Stepwise edits to a minibinder against a Eubacteriales core-binding (CB) domain-containing protein

The binder covers a mostly helical surface of a core-binding (CB) domain-containing protein from Eubacteriales, where aromatic and aliphatic side chains lie among polar and charged ones. All structures and effects on binding described here are computed rather than measured, and may be mistaken.

Target sequence: MKLPNGYGSVHKLKGKRRKPWRARITDGFVYDLVEDKQVQKYKTLGYYETKQKALQALAAYNENPYDLNADKITFAECYEKWTEEYFKKITPAAIRTVKAAYKYCSSLYNMRMKDIRVYHLSGCMDDGYIIQDKGKDKGKKRMASAGTKSRMKSMFNLMFDYAMAHEVVFTNYARNYKIDAEILEEKEKNKRLK

Starting binder sequence: SSSSSSISSMSAAELIRRLLRDIQDDLNFLMGADDDDDDDDGDDGRRRSSSDSSSSRASALAYFYSMYASMSEDGLRRILRRRQRSQ

Predicted starting complex, target first:
């Protein structure tokens, strides 16, 4: 009998293989202009020795679903997934602010989201820099100012909220980190210089 | 505020409202309620209209509302409990 909608499928691959049975899970829909209809997308769950093992794996997944890529998703990939829809909702000025903060975060780009902790985030804020591409200081390193650190912190907060909601991480470590007293004190000094 | 009340008794709407409270602060930092350090964007200068910022904040908040509204209540409660424990 046909499996329930959204459950996934199992099929046998051609050729001689040790694990010829592929289980696939559903991964949303796309509109197919050639077929003029909505078509179900899939991701591979795994390859198995027998049909029964493939069906068992599919059933186990459907009882306790998890993101198959959660272990591998990096900071940069999570940023791209989050901003793909988020940037459609905000103004160009707001987009520029997020992108500017992101530029200072290059030390985090290739880290897996699940491996990032408070000290990576605080270290990124402390040591984050860009290489300037305009003006008299072209080619020179520019460290994050107190204002940029605040924007980086806010971006981290939102990004980890997104990651928690999509079950990429268990804890929003960004929100466990508070801007330290030195950053706040520096901002107070800057206000008083006026 | 009933923010100290049991998370297990809160409706989905209350859970989402509580989670969005923290997001509002972050949106303010990113979009318009900034202090005098916004000039890190460099030589172009920035241009901000208060009406554009308010509209952008509302749209961003709706995005996060939608994100949370797609979650189960147990998922929402888990996030909120972990946030309270991490203080």
């Amino acid at each position: 009998m046909k499996l329930p909608n959204g459950y996934g499928s199992v099929h046998k691959l051609k050729g001689k293989r040790r694990k010829p049975w592929r289980a696939r899970i559903t991964d949303g829909f796309v509109y197919d202009l050639v077929e003029d209809k909505q078509v179900q997308k899939y991701k591979t769950l795994g390859y198995y020795e027998t049909k029964q093992k493939a069906l068992q794996a599919l059933a186990a997944y459907n009882e306790n679903p998890y993101d198959l890529n959660a272990d591998k998703i990096t900071f940069a990939e999570c940023y791209e997934k989050w901003t793909e829809e988020y940037f459609k909702k905000i103004t160009p000025a707001a987009i520029r602010t997020v992108k500017a903060a992101y530029k200072y975060c290059s030390s985090l780009y290739n880290m897996r989201m699940k491996d990032i902790r408070v000290y990576h985030l605080s270290g990124c804020m402390d040591d984050g820099y860009i290489i300037q591409d305009k003006g008299k200081d072209k080619g020179k390193k520019r460290m994050a100012s107190a204002g940029t650190k605040s924007r980086m912190k806010s971006m981290f907060n939102l990004m980890f909220d997104y990651a928690m909601a999509h079950e990429v991480v268990f804890t929003n470590y960004a929100r466990n980190y508070k801007i330290d007293a030195e950053i706040l004190e520096e901002k107070e000094k800057n206000k008083r210089l006026k | 505020s009933s923010s100290s009340s049991s998370i297990s008794s809160m409706s989905a709407a209350e859970l989402i409202r509580r989670l969005l409270r923290d997001i509002q602060d972050d949106l303010n930092f990113l979009m318009g309620a900034d202090d005098d350090d916004d000039d890190d964007d460099g030589d172009d200068g920035r241009r901000r209209s208060s009406s554009d910022s308010s509209s952008s904040r509302a749209s961003a908040l709706a995005y996060f509302y939608s994100m949370y509204a797609s979650m189960s209540e147990d998922g929402l409660r888990r996030i909120l409990r972990r946030r309270q424990r991490s203080q």

The 87-residue binder meets the target with three helices and their connecting loops, the first of which is long and rich in aspartate. Each step edits the parent, meaning the best design so far, and is compared with it.

Step 1. Asp26Thr/Arg82Gln alters binder helices 1 and 3. Asp26 hydrogen-bonds to target Ser154 and Asn157, rests against Leu158 and forms a salt bridge with Arg175, while Arg82 lies on target Met164 and Phe170. On this prediction, the pair would make binding much weaker. The binder shifts, Thr26 keeps only packing against target Ser154 and Leu158, and Gln82 moves to target Thr171 and the Asn172 backbone. Loss of the aspartate's polar bonds is a plausible cause, although the two edits are not separated.

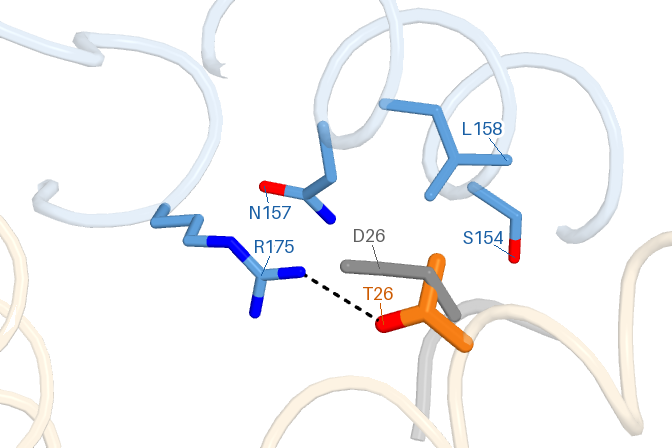
Asp26Thr, with the old side chain in gray, the new one in orange and target Ser154, Asn157, Leu158 and Arg175 in blue. In every panel, a dashed line is a polar contact in that particular model; the text follows the consensus of the predictions, so the two can differ.

Step 2. Asp43Tyr/Asp52Ser replaces two binder loop aspartates that graze target Lys134 and Thr91, respectively. Carrying both edits, the binder is expected to bind about as well as the parent, which is retained. Neither new residue settles against the target, suggesting that these two charges contribute little.

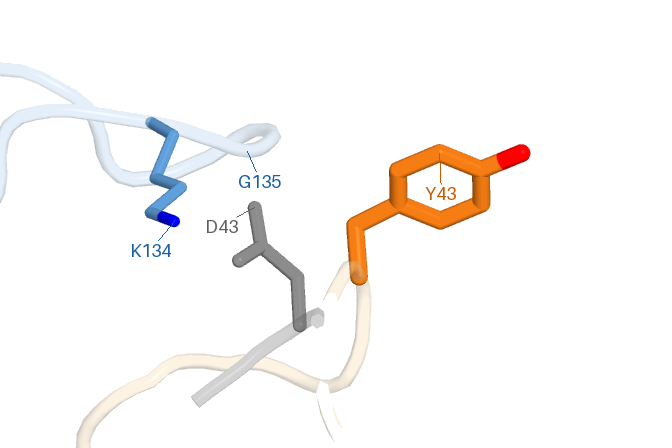
Asp43Tyr, with target Lys134 and Gly135.

Step 3. Asp36His changes a residue of the same loop that only brushes target Asn190 and Lys194. With the parent as the baseline, the edit leaves predicted affinity roughly level and is not kept. His36 finds no stable partner, and the marginal contacts it gives up probably matter little.

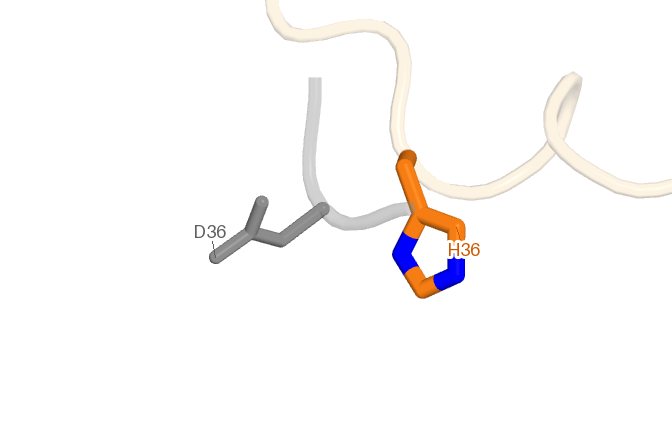
Asp36His, with the old binder laid onto the new pose and no target residue near enough to draw.

Step 4. Ser56Thr lies in binder helix 2, where the serine sits against target Thr91 and hydrogen-bonds to its backbone. On this prediction, the edit would make little difference to binding, and the parent stands. Thr56 makes the same contacts, so the shared hydroxyl appears sufficient and the added methyl group merely tolerated.

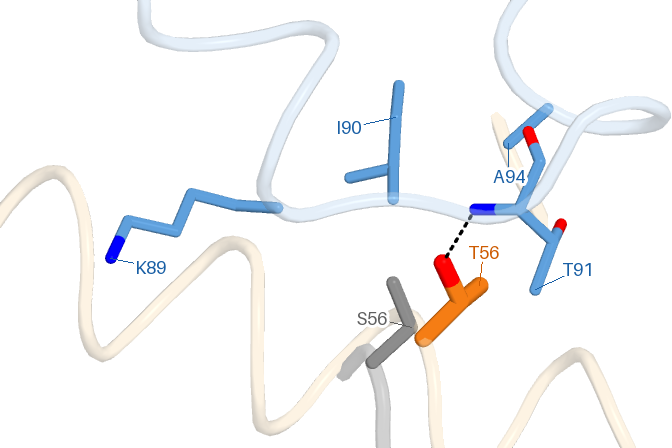
Ser56Thr, with target Lys89, Ile90, Thr91 and Ala94.

Step 5. Asp26Asn/Tyr68Pro changes the aspartate bonded to target Ser154, Asn157 and Arg175, together with a helix 2 tyrosine in faint contact with target Asp161. Carrying these edits, the binder is predicted to bind far more weakly than the parent. It cannot be placed on the target reliably, so no new contacts can be assigned. Proline lacks the backbone hydrogen that a helix needs and may distort helix 2, while asparagine removes the charge at position 26; either could contribute.

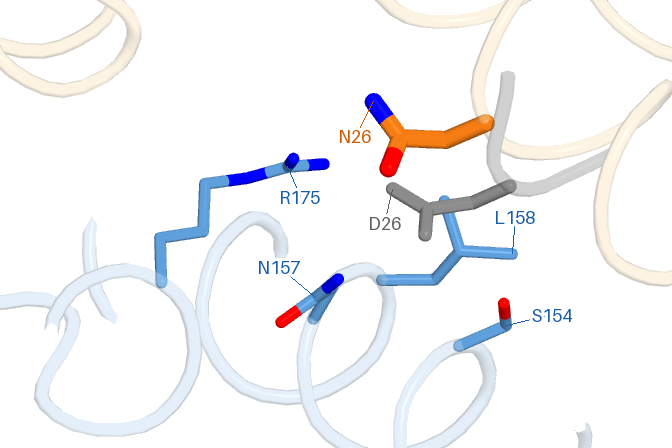
Asp26Asn, with the variant laid onto the parent's pose beside target Ser154, Asn157, Leu158 and Arg175.

Step 6. Asp22Ala shortens a helix 1 residue that scarcely reaches target Arg175. Relative to the parent, the edit raises computed affinity, and the variant becomes the new parent. Ala22 has no lasting contact of its own, but the binder resettles, bringing its Leu27, Phe29 and Leu30 against target Leu158, Ser150 and Val98, respectively. The salt bridge from Asp26 to target Arg175 is among the contacts lost, so it seems dispensable. Alanine favors helices more than aspartate does and may act indirectly, by steadying helix 1.

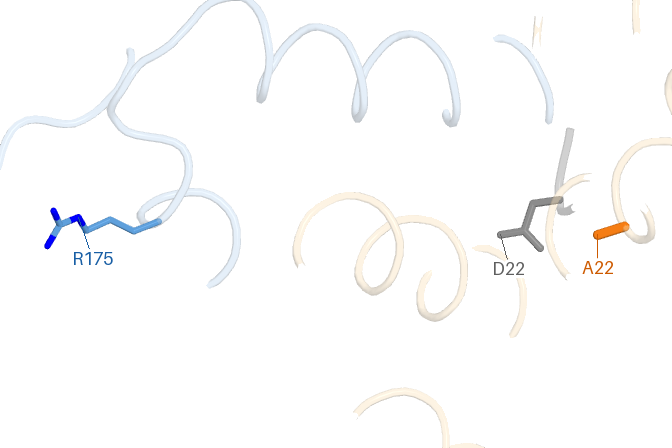
Asp22Ala, with target Arg175.

Step 7. Ser59Gln lengthens a helix 2 residue that hydrogen-bonds to the backbone of target Lys89. On this prediction, the edit would make binding weaker. Gln59 leans on Lys89 without that bond, and renewed contact between binder Met67 and target His166 does not compensate. A short hydroxyl side chain probably suits the distance to the target backbone better.

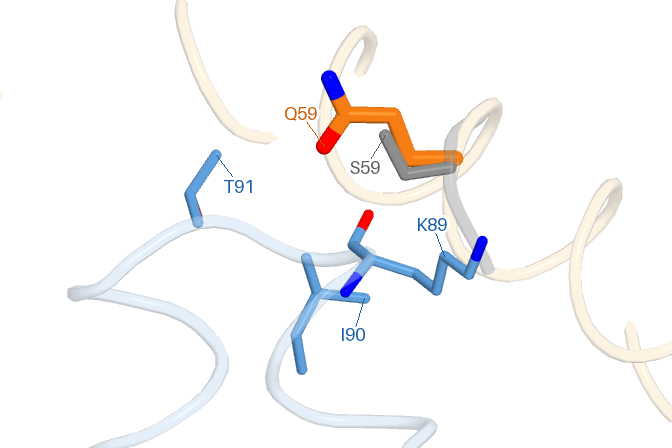
Ser59Gln, with the old binder laid onto the new pose beside target Lys89, Ile90 and Thr91.

Step 8. Phe64Tyr adds a hydroxyl to the helix 2 ring that nestles among target Trp82, Tyr86 and Leu158. Carrying it, the design is expected to be a much weaker binder than the parent. Tyr64 hydrogen-bonds to Trp82 and the Leu158 backbone, but the binder moves: Asp26 loses its bond to target Ser154, and Leu30 leaves target Met155. Fitting a polar group into this hydrophobic site apparently costs more than the new bonds return.

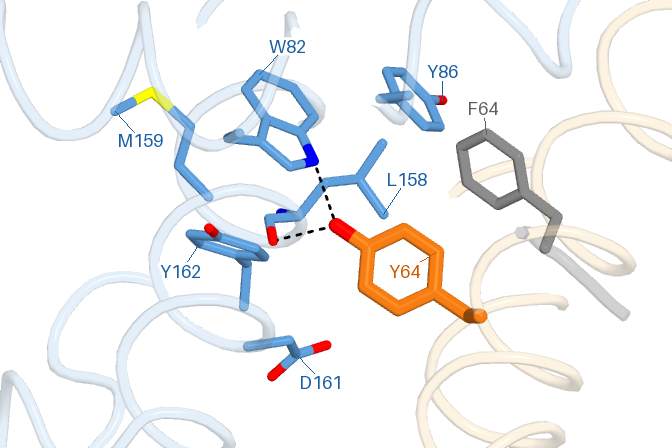
Phe64Tyr, with target Trp82, Tyr86, Leu158, Met159, Asp161 and Tyr162.

Step 9. Asp34Asn/Arg46Lys makes two conservative changes in the long loop, where Asp34 skims target Arg151 and Arg46 has no regular partner. Against the parent baseline, the pair lowers predicted affinity. The new residues engage the target no more than the old, so local contacts do not explain the result. The binder does shift, losing the three helix 1 contacts gained in step 6, which may account for the decline.

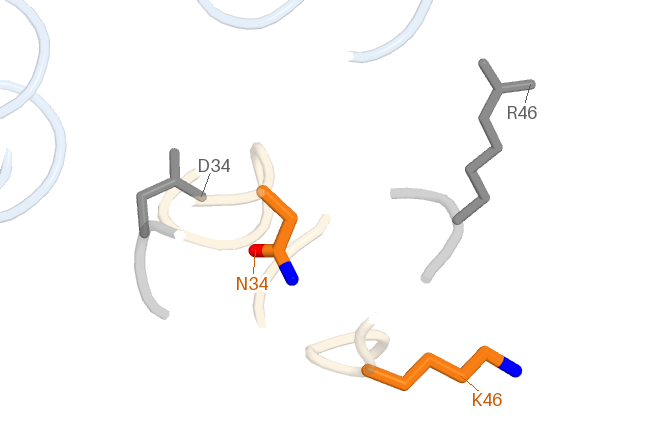
Asp34Asn/Arg46Lys, with the old binder laid onto the new pose and no target residue within drawing range.

Step 10. Asn28Met/Gly32Arg replaces a helix 1 residue with no persistent target contact and a loop glycine that lightly meets target Ala93 and Thr97. On this prediction, the edits would weaken binding. Met28 stays unengaged, while Arg32 forms a salt bridge with target Glu188 and hydrogen-bonds through its backbone to target Arg151. Binder Leu27, Phe29 and Leu30 each lose a contact as the pose changes, and that lost packing may outweigh the polar gains.

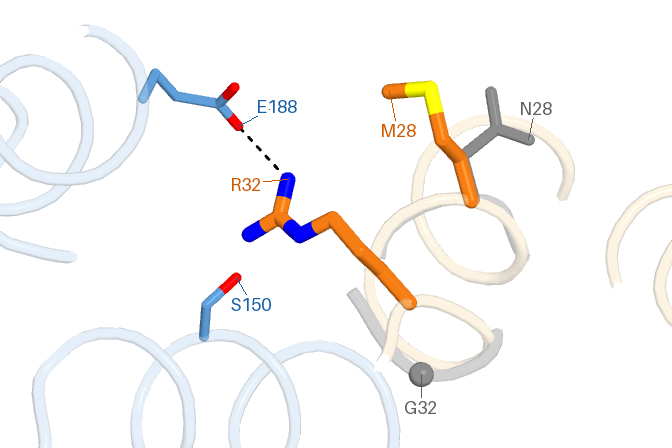
Asn28Met/Gly32Arg, with the old binder laid onto the new pose beside target Ser150 and Glu188.

Step 11. Phe64Leu/Tyr68Glu removes two rings from helix 2. In the parent, Phe64 contacts target Trp82, Tyr86 and Leu158, and Tyr68 hydrogen-bonds to target Asp161. Carrying both edits, the binder is modelled as far weaker than the parent. Neither replacement holds a contact, and in the altered pose Ser56 loses its bond to target Thr91. Leucine may fill the aromatic site poorly, and glutamate may be repelled by Asp161, but their shares are unresolved.

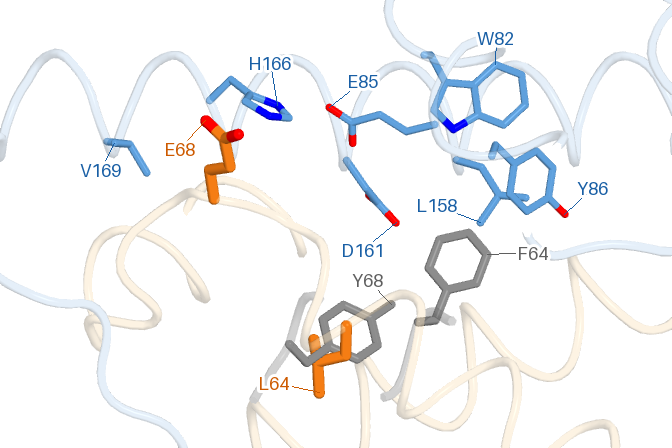
Phe64Leu/Tyr68Glu, with target residues including Trp82, Tyr86, Leu158 and Asp161.

Step 12. Arg82Leu/Arg83Ile replaces two helix 3 arginines, the first now lying against target Phe160 and Met164 and the second forming a salt bridge with target Asp161. With the parent as the baseline, the pair raises predicted affinity and is carried forward. The binder repositions so that both new side chains rest on target Arg175, with Leu82 also reaching Asn172. Asp26 regains its salt bridge, and binder Tyr63 gains a hydrogen bond to target Glu85. Trading positive charge for nonpolar surface near Arg175 probably helps, although neither edit can be credited alone.

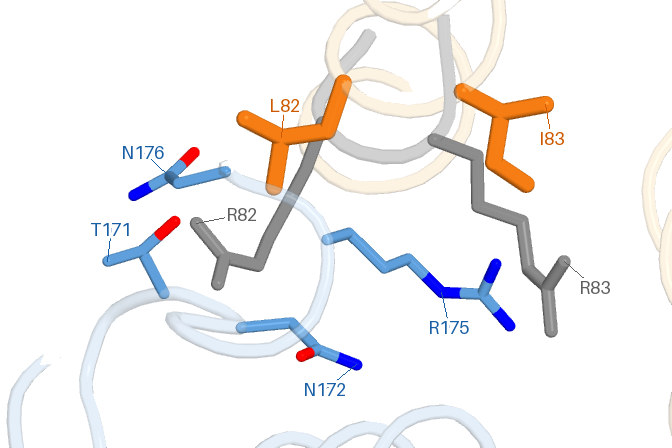
Arg82Leu/Arg83Ile, with the old binder laid onto the new pose beside target Thr171, Asn172, Arg175 and Asn176.

Step 13. Ala33Gln/Asp37Phe returns to the long loop, where Ala33 grazes target Thr97 and Arg151, and Asp37 forms a salt bridge with target Arg142. On this prediction, binding would be about the same, and the parent is retained. The Gln33 backbone hydrogen-bonds to Thr97, while Phe37 finds no steady partner. Either the lost salt bridge is worth little or the new bond offsets it.

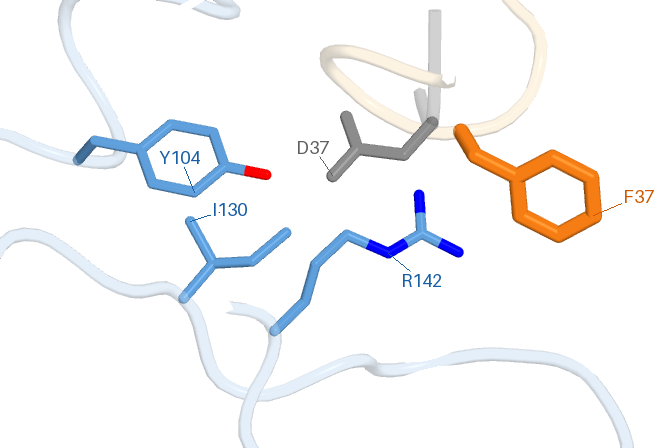
Asp37Phe, with target Tyr104, Ile130 and Arg142.

Step 14. Leu30Phe/Phe64Tyr enlarges two binder side chains. Leu30, in helix 1, fits among target Val98, Arg151, Ser154 and Met155, and Phe64 among target Trp82, Tyr86 and Leu158. Carrying the pair, the binder is expected to bind more weakly than the parent. Phe30 only brushes target Ala94 and Thr97, suggesting that it is too bulky for the leucine's site, and Tyr64 repeats its hydrogen bonds from step 8. Because Phe64Tyr alone is unfavorable in that earlier parent, any separate cost of Leu30Phe is uncertain.

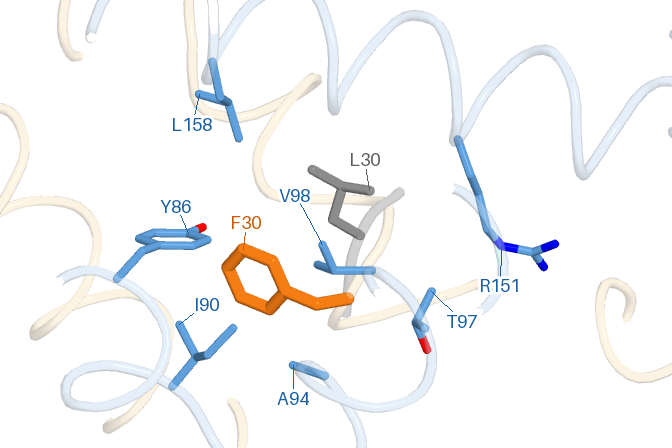
Leu30Phe, with target residues including Ala94, Thr97, Val98 and Arg151.

Step 15. Gly75Met/Ser86Gly alters both ends of helix 3. Gly75 hardly reaches target Met164, while Ser86 lies against target Lys178 and hydrogen-bonds to it through the binder backbone. Relative to the parent, the pair keeps computed affinity near baseline and is not adopted. Met75 packs against Met164 and Gly86 releases Lys178, so a gain and a loss may cancel, or both may be minor.

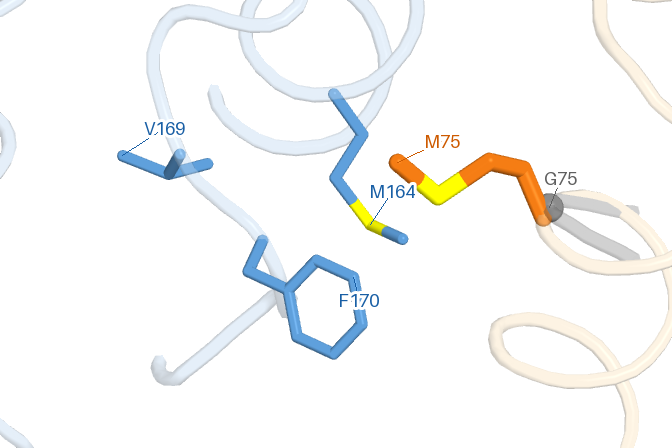
Gly75Met, with target Met164, Val169 and Phe170.

The best design overall is that of step 12, which carries Asp22Ala/Arg82Leu/Arg83Ile. It is predicted to bind far better than the starting design, and its interface is modelled with confidence.

Final binder sequence: SSSSSSISSMSAAELIRRLLRAIQDDLNFLMGADDDDDDDDGDDGRRRSSSDSSSSRASALAYFYSMYASMSEDGLRRILRLIQRSQ

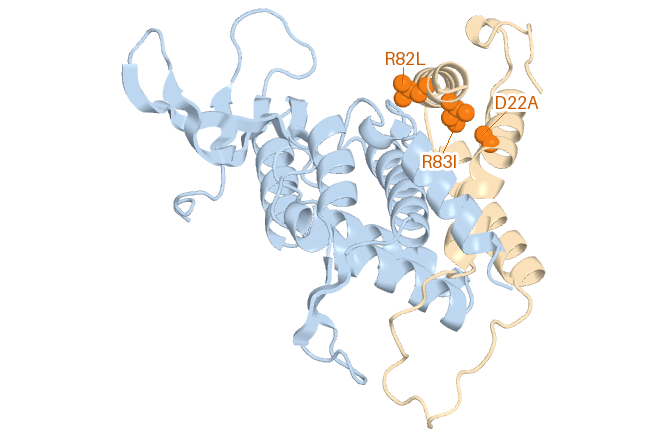
The final complex, with the target in pale blue, the binder in pale orange and the side chains changed by Asp22Ala/Arg82Leu/Arg83Ile as orange spheres.

The predictions favor a closely fitted hydrophobic center, with phenylalanine at binder position 64 against target Trp82, Tyr86 and Leu158, and probably leucine at position 30 against target Val98 and Met155. Binder Ile23, Tyr63, Met67 and Ile79 extend this packing but are untested. Around it, the favored designs keep short hydrogen-bonding side chains: aspartate at 26 for target Ser154 and Asn157, and serine at 59 and serine or threonine at 56 for the target backbone. They also keep tyrosine at 68 facing target Asp161. Near target Arg175, they have alanine at 22 and the nonpolar pair Leu82/Ile83 in place of two arginines.

The predictions argue against a hydroxyl on ring 64, glutamine at 59 and, less directly, proline or an acid at 68. Edits to the long loop bring no predicted gain, and added hydrogen bonds or salt bridges tend not to pay when they displace binder Leu30 from its contacts.